# Side-chain swaps in a minibinder against glycoprotein 24A

The target is glycoprotein 24A from Dictyostelium discoideum, possibly a single domain of it: MVDLKITLVNEDGESTISGKGHPLPAPLIFPPIYIFRFTQYQTEGKLWDKNEFQIKSGKIEFDGEEYDIPESKGTWSKDDEENAIDVNLHLFRPPEKFFPKN

The starting design is a 71-residue helical minibinder: MKIYSQKEFEKIIEMYQRLALAKFGKNAGDVLDFIEQAHAFIEKEFDAGDIKEANEALHELIEIMDQGLAQ

The two are predicted to dock like this:
């Protein structure tokens, strides 16, 4: 069952990651980052060939809803111990639904 | 909320760029990229004539930057 899909567009084209995933609580870090953890996933596209990437545009699809990703940058990392991938996005004004204020 | 003009907005961006370079030096890259992302967002709001929306975003940027640079 796919409940999280992130589509990112850069100079090399469109890349995707989809599967079972959820946002993590935002860490207290500067500049702010927003983390999406995938535990069952498929990837497509060249963006995942590098650990750091520029984003021209993108989309987050979560639980039947869509959110646009503006021009930004991000990283990804693999957590071998948890068999998971974290996609980290540096967002000014993230989707409030994923990261509500206390 | 103080309403900043687009000219004042540009000066605030330049100030944060200088402060980020002064504080982080060669490690300022991520912060400078964040500032530029916010710059582009807010500039688009000003260019569209959405002065209130631009200022709401600018005040959010100011809060984030002041907290992050105070560490």
């Amino acid at each position: 069952m796919v409940d999280l899909k992130i589509t990112l567009v850069n100079e090399d084209g469109e890349s995707t990651i989809s599967g079972k995933g959820h946002p993590l609580p935002a860490p207290l870090i500067f500049p702010p980052i927003y983390i999406f953890r995938f535990t069952q996933y498929q990837t497509e596209g060249k963006l995942w060939d590098k650990n750091e990437f520029q984003i021209k545009s993108g989309k987050i699809e979560f639980d039947g809803e869509e959110y646009d990703i503006p021009e930004s940058k991000g990283t990804w990392s693999k957590d071998d111990e948890e068999n998971a991938i974290d996609v980290n996005l540096h967002l000014f004004r993230p989707p409030e639904k994923f990261f509500p204020k206390n | 909320m103080k309403i900043y003009s687009q000219k004042e907005f540009e000066k605030i961006i330049e100030m944060y760029q200088r402060l980020a370079l002064a504080k982080f030096g060669k490690n300022a890259g991520d912060v400078l990229d964040f500032i530029e992302q916010a710059h582009a967002f807010i500039e688009k709001e000003f260019d569209a004539g959405d002065i209130k929306e631009a200022n709401e975003a600018l005040h959010e940027l100011i809060e984030i930057m002041d907290q992050g640079l105070a560490q």

The site consists mostly of loops. Target F30, P31 and P32 form a nonpolar stretch, and a second loop presents H90, L91, F92 and the positively charged R93. A strand adds another positive charge, K73. The binder meets this surface mainly through helices 2 and 3.

All structures and binding effects described here come from computation, and none is an experimental measurement. Each round is compared with the best design so far, called the reference.

## Round 1: L61N

Binder L61, in helix 3, rests against target F92. Swapping it for asparagine sharply reduces predicted binding, so the starting design remains the reference. The variant has no reliable bound arrangement. A polar amide is probably costly in a nonpolar space with few hydrogen-bond partners.

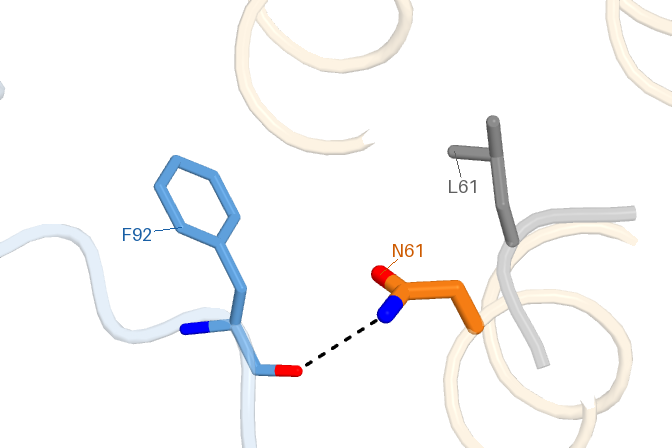
L61N beside target F92, with the old side chain in gray, the new one in orange and the target in blue. In every panel, a dashed line is a polar contact in that particular model; the text goes by what most predictions agree on, which may be fewer bonds.

## Round 2: F34M/A57D

Binder F34, in helix 2, touches target P31, P32 and F92, while A57, in helix 3, touches target F92 and R93. Together the swaps reduce predicted binding, and neither is kept.

M34 retains the old partners and adds target F30. D57 forms a salt bridge with target R93, but binder E60 loses its own, so one charge pair may simply replace another. This round alone cannot apportion the loss.

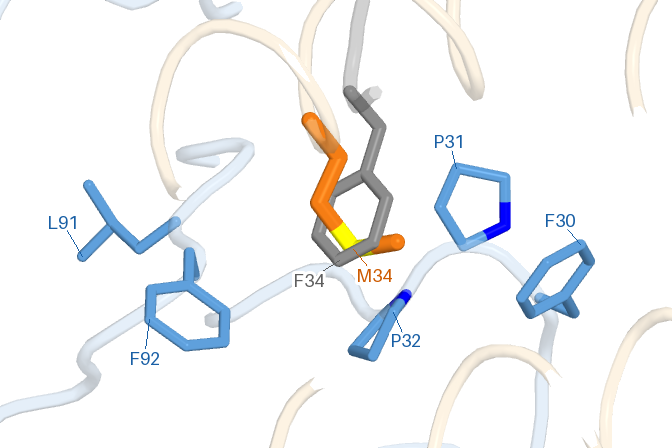
F34M with target F30, P31, P32, L91 and F92.

## Round 3: F34M

Methionine now replaces binder F34, the ring against target P31, P32 and F92, with no accompanying swap. Predicted binding is reduced, and F34 stays. M34 reaches only target F30 and P31, and binder I42 loses touch with F92. Since both methionine variants fall short despite different contacts, a flexible chain seems a poor substitute for a broad, rigid ring.

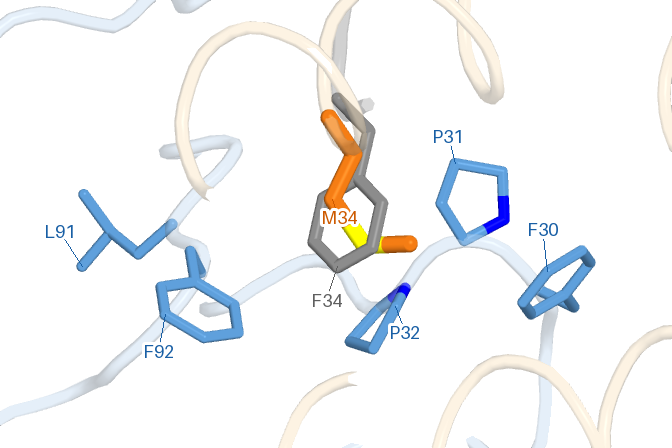
F34M as a single swap, with target F30, P31, P32, L91 and F92.

## Round 4: F24M

Binder F24 reaches from helix 1 to target F30. With methionine here, predicted binding is essentially unchanged, and the reference stands. M24 makes no lasting contact with the target, but binder L69 now meets F30. Either the original contact matters little or the new one compensates.

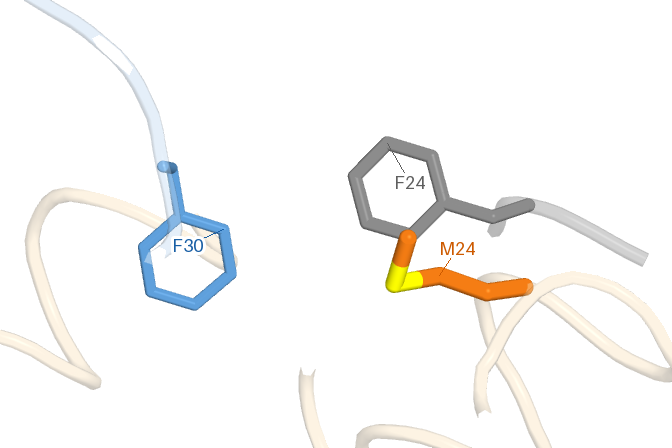
F24M near target F30.

## Round 5: I64Y

In helix 3, binder I64 lies against target F30, P32 and F92. Tyrosine reduces predicted binding and is set aside. It keeps the P32 contact and hydrogen-bonds to target Y34, but loses both phenylalanines. The added bond apparently does not repay the lost nonpolar packing.

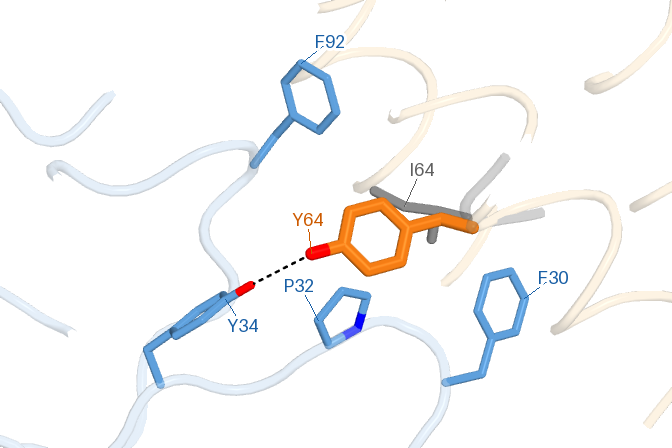
I64Y with target F30, P32, Y34 and F92.

## Round 6: D33Q

Binder D33, in helix 2, lies alongside target K73 and forms a salt bridge with it. Predicted binding improves with glutamine, and D33Q enters the reference.

Q33 hydrogen-bonds to target Q54 and to the backbone of S72, against which it also rests. Binder D30, already paired with K73, now packs against that lysine and leaves target P31. The likely benefit is that a longer amide, able to both donate and accept hydrogen bonds, finds new partners while D30 still balances the charge.

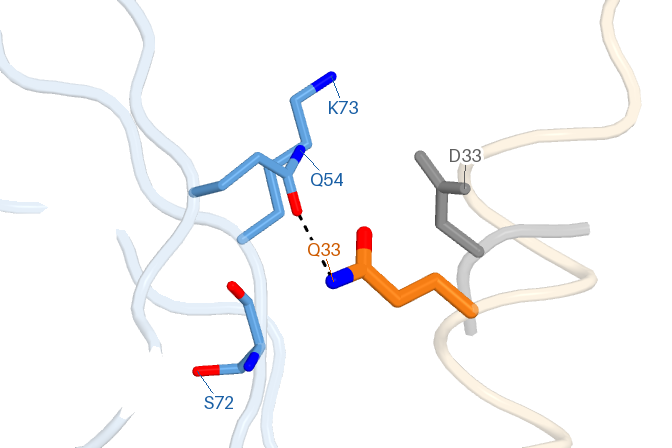
D33Q with target Q54, S72 and K73.

## Round 7: A38P

Binder A38, in helix 2, sets its methyl group against target F92. Predicted binding is greatly reduced by proline, and alanine is retained. No dependable complex emerges. Proline lacks the backbone NH needed for helical hydrogen bonding, so it plausibly distorts this part of the binding face.

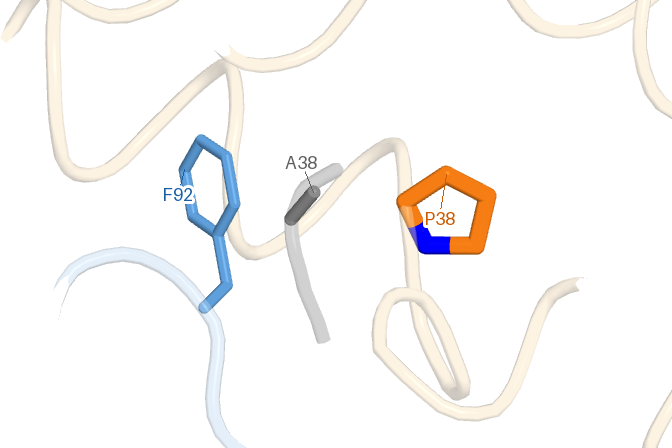
A38P overlaid on the earlier design's pose, beside target F92.

## Round 8: F34Y/A57P

These swaps replace binder F34, which meets target P31, P32 and F92, and binder A57, which meets F92 and R93. The result is a large reduction in predicted binding, and both are dropped. The binder cannot be placed with confidence. Proline may disturb helix 3, or the tyrosine hydroxyl may be buried without a partner, but their effects cannot be separated.

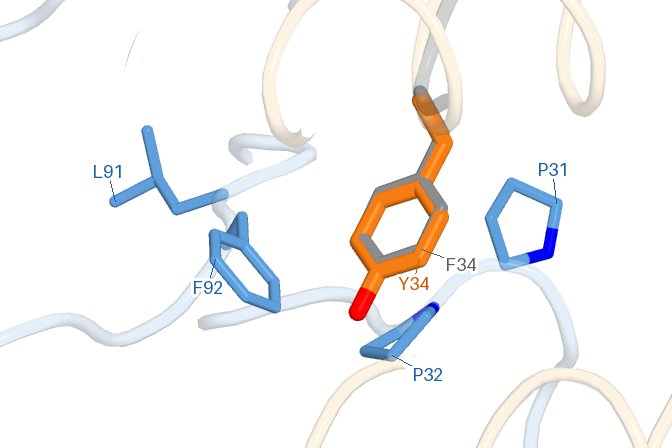
F34Y overlaid on the earlier design's pose, with target P31, P32, L91 and F92.

## Round 9: V31P

Binder V31, in helix 2, covers target F30 and P31. Proline strongly reduces predicted binding, leaving the reference as it was. With no trustworthy bound structure to inspect, a reasonable guess is that proline alters the backbone and spoils the fit that valine provides.

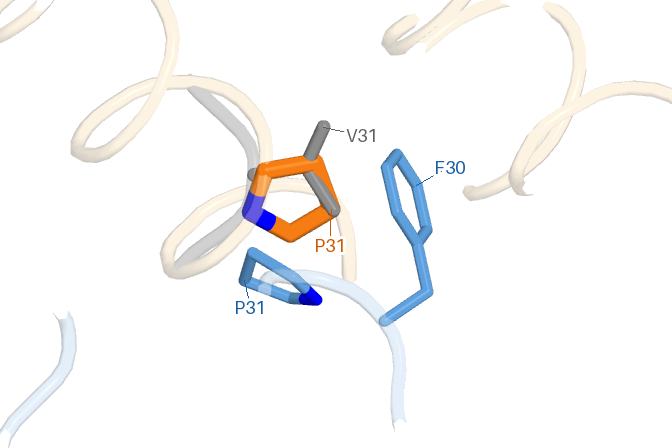
Binder V31P overlaid on the earlier design's pose, with target F30 and P31.

## Round 10: E56K/L61F

Both positions belong to binder helix 3, where E56 grazes target R93 and L61 contacts target F92. Predicted binding is reduced, so the pair is discarded.

K56 finds no stable partner on the target, F61 still touches F92, and binder D30 regains target P31. These contacts do not explain the loss. Crowding by the larger ring and a positive charge near R93 are both possible causes.

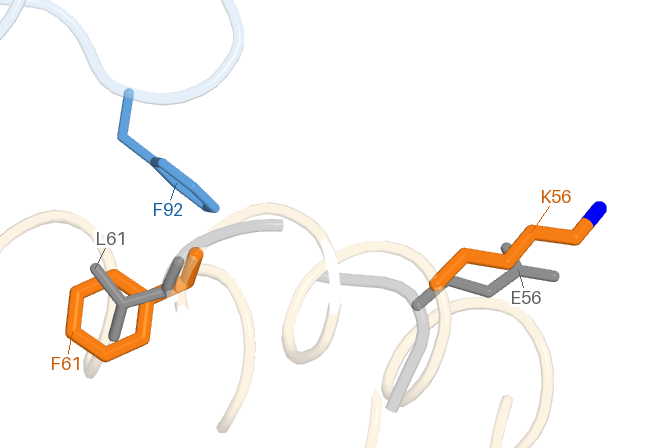
E56K/L61F with target F92.

## Round 11: F34M/A57G

Methionine replaces the binder ring that touches target P31, P32 and F92, while glycine removes the methyl group beside target F92 and R93. This combination severely reduces predicted binding and is not carried forward. Its placement on the target is uncertain. F34M was already unfavorable in the starting design, and glycine may add to the cost by loosening helix 3.

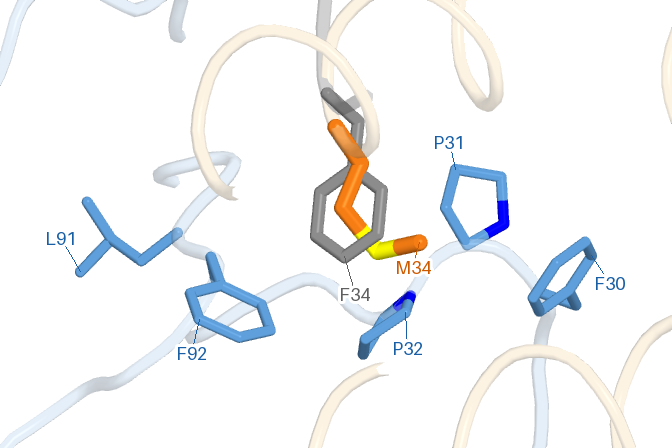
F34M shown with target F30, P31, P32, L91 and F92.

## Round 12: G68R

Binder G68, in helix 3, makes only glancing contact with target F30. With arginine, predicted binding is much reduced, so glycine stays. R68 does lie against F30, and contacts alone do not account for the outcome. A bulky, charged group may be hard to accommodate beside this nonpolar loop.

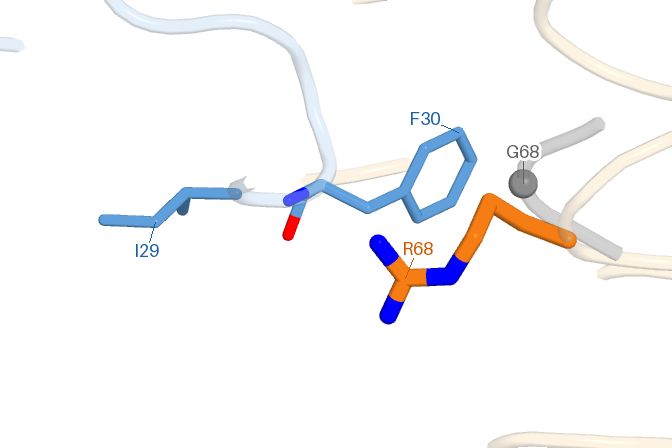
G68R with target I29 and F30.

## Round 13: M65S

Binder M65 extends from helix 3 onto target F30. Shortening it to serine reduces predicted binding, and M65 is kept. S65 scarcely reaches the ring. Binder F34 and L69 pick up contact with F30, while binder F24 loses it and I64 loses target F92. This rearrangement seems unable to replace methionine's long nonpolar chain.

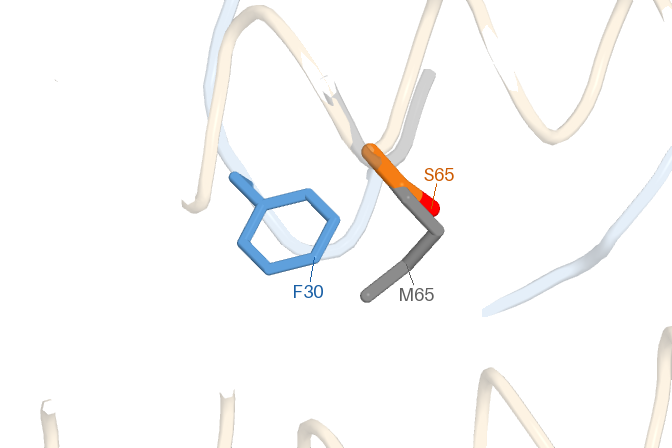
M65S beside target F30.

## Round 14: D30N/F34W

In helix 2, binder D30 packs and forms a salt bridge with target K73, and F34 touches target P31, P32 and F92. The pair improves predicted binding, and both swaps join D33Q in the reference.

N30 gives up the salt bridge but touches target P31 and K73. W34 keeps the old ring's partners, extends to target H90 and L91, and hydrogen-bonds to the L91 backbone. Binder I64 loses F92. Tryptophan's wider surface and ring NH offer a plausible explanation, although neither swap is tested alone and the gain belongs to the pair.

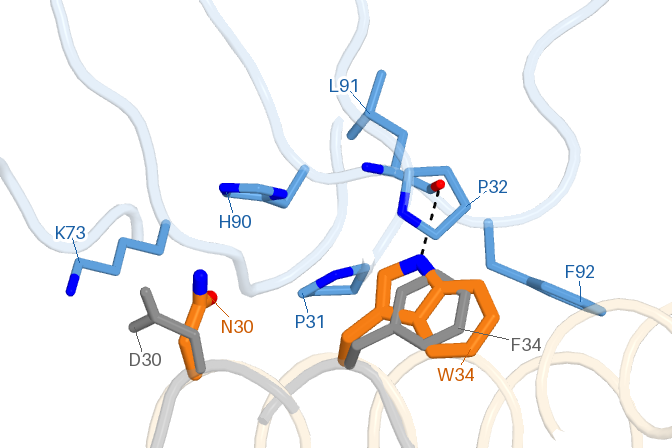
D30N/F34W with target P31, P32, K73, H90, L91 and F92.

## Round 15: A38P

Binder A38, which touches target F92, is swapped for proline in a helix that now carries N30 and W34. Predicted binding is reduced, and the reference keeps alanine.

This time P38 is seen against F92, but binder F41 and I42 lose that ring, and Q33 no longer rests on target S72. Binder I64 regains F92, and E53 forms a salt bridge with target R93. Losses on both sides of the proline suggest a disturbed helix 2, which this background may tolerate better than the earlier one.

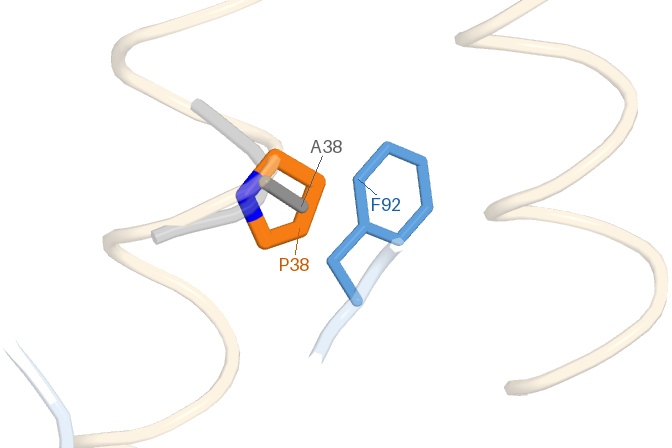
A38P next to target F92.

## Round 16: A57E

Binder A57, in helix 3, sits against target F92 and R93. Glutamate gives improved predicted binding, and the swap is adopted.

E57 forms a salt bridge with R93, and binder E60 keeps its own, though it no longer packs against the arginine. Contact with target H90 passes from binder W34 to N30, and binder I42 leaves F92. Glutamate's extra length may let both acids share R93, which the aspartate of round 2 did not achieve, although that design also differed elsewhere.

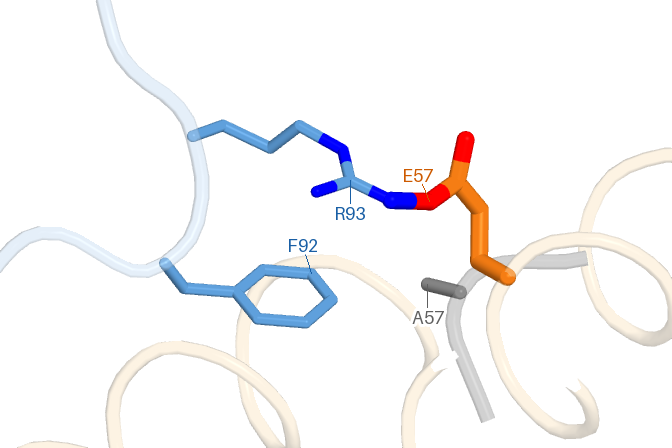
A57E with target F92 and R93.

## The resulting design: D30N/D33Q/F34W/A57E

The best design overall comes from round 16. Its predicted binding is greatly improved over the start, and its interface is modelled with confidence.

Its sequence is: MKIYSQKEFEKIIEMYQRLALAKFGKNAGNVLQWIEQAHAFIEKEFDAGDIKEANEELHELIEIMDQGLAQ

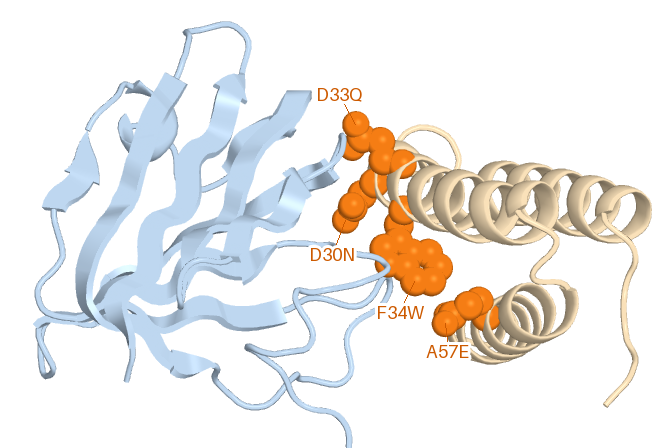
The whole final complex, with the target in pale blue, the binder in pale orange and the side chains of D30N/D33Q/F34W/A57E as orange spheres.

## What this target wants from a binder

The predictions favor a nonpolar center with an aromatic ring at binder position 34, spanning target P31, P32 and F92. Tryptophan, paired with N30, does best and also bonds to the target's L91 backbone. Binder V31, I64 and M65 supply nonpolar cover for target F30, while A38 and F41 meet target F92. Leucine remains the preferred choice at binder position 61, although it is not a steady contact in the final complex. Position 24 accepts phenylalanine or methionine.

Around this center, the predictions favor polar side chains long enough to reach partners. Binder Q33 hydrogen-bonds to target Q54, N30 to target H90, and the unvaried Q37 to the target backbone at E71, H90 and F92. Glutamates at binder positions 57 and 60 share target R93.

The changes to avoid, by the same predictions, are proline in the contacting helices, small polar residues at binder positions 61 and 65, methionine at 34, tyrosine at 64 and arginine at 68.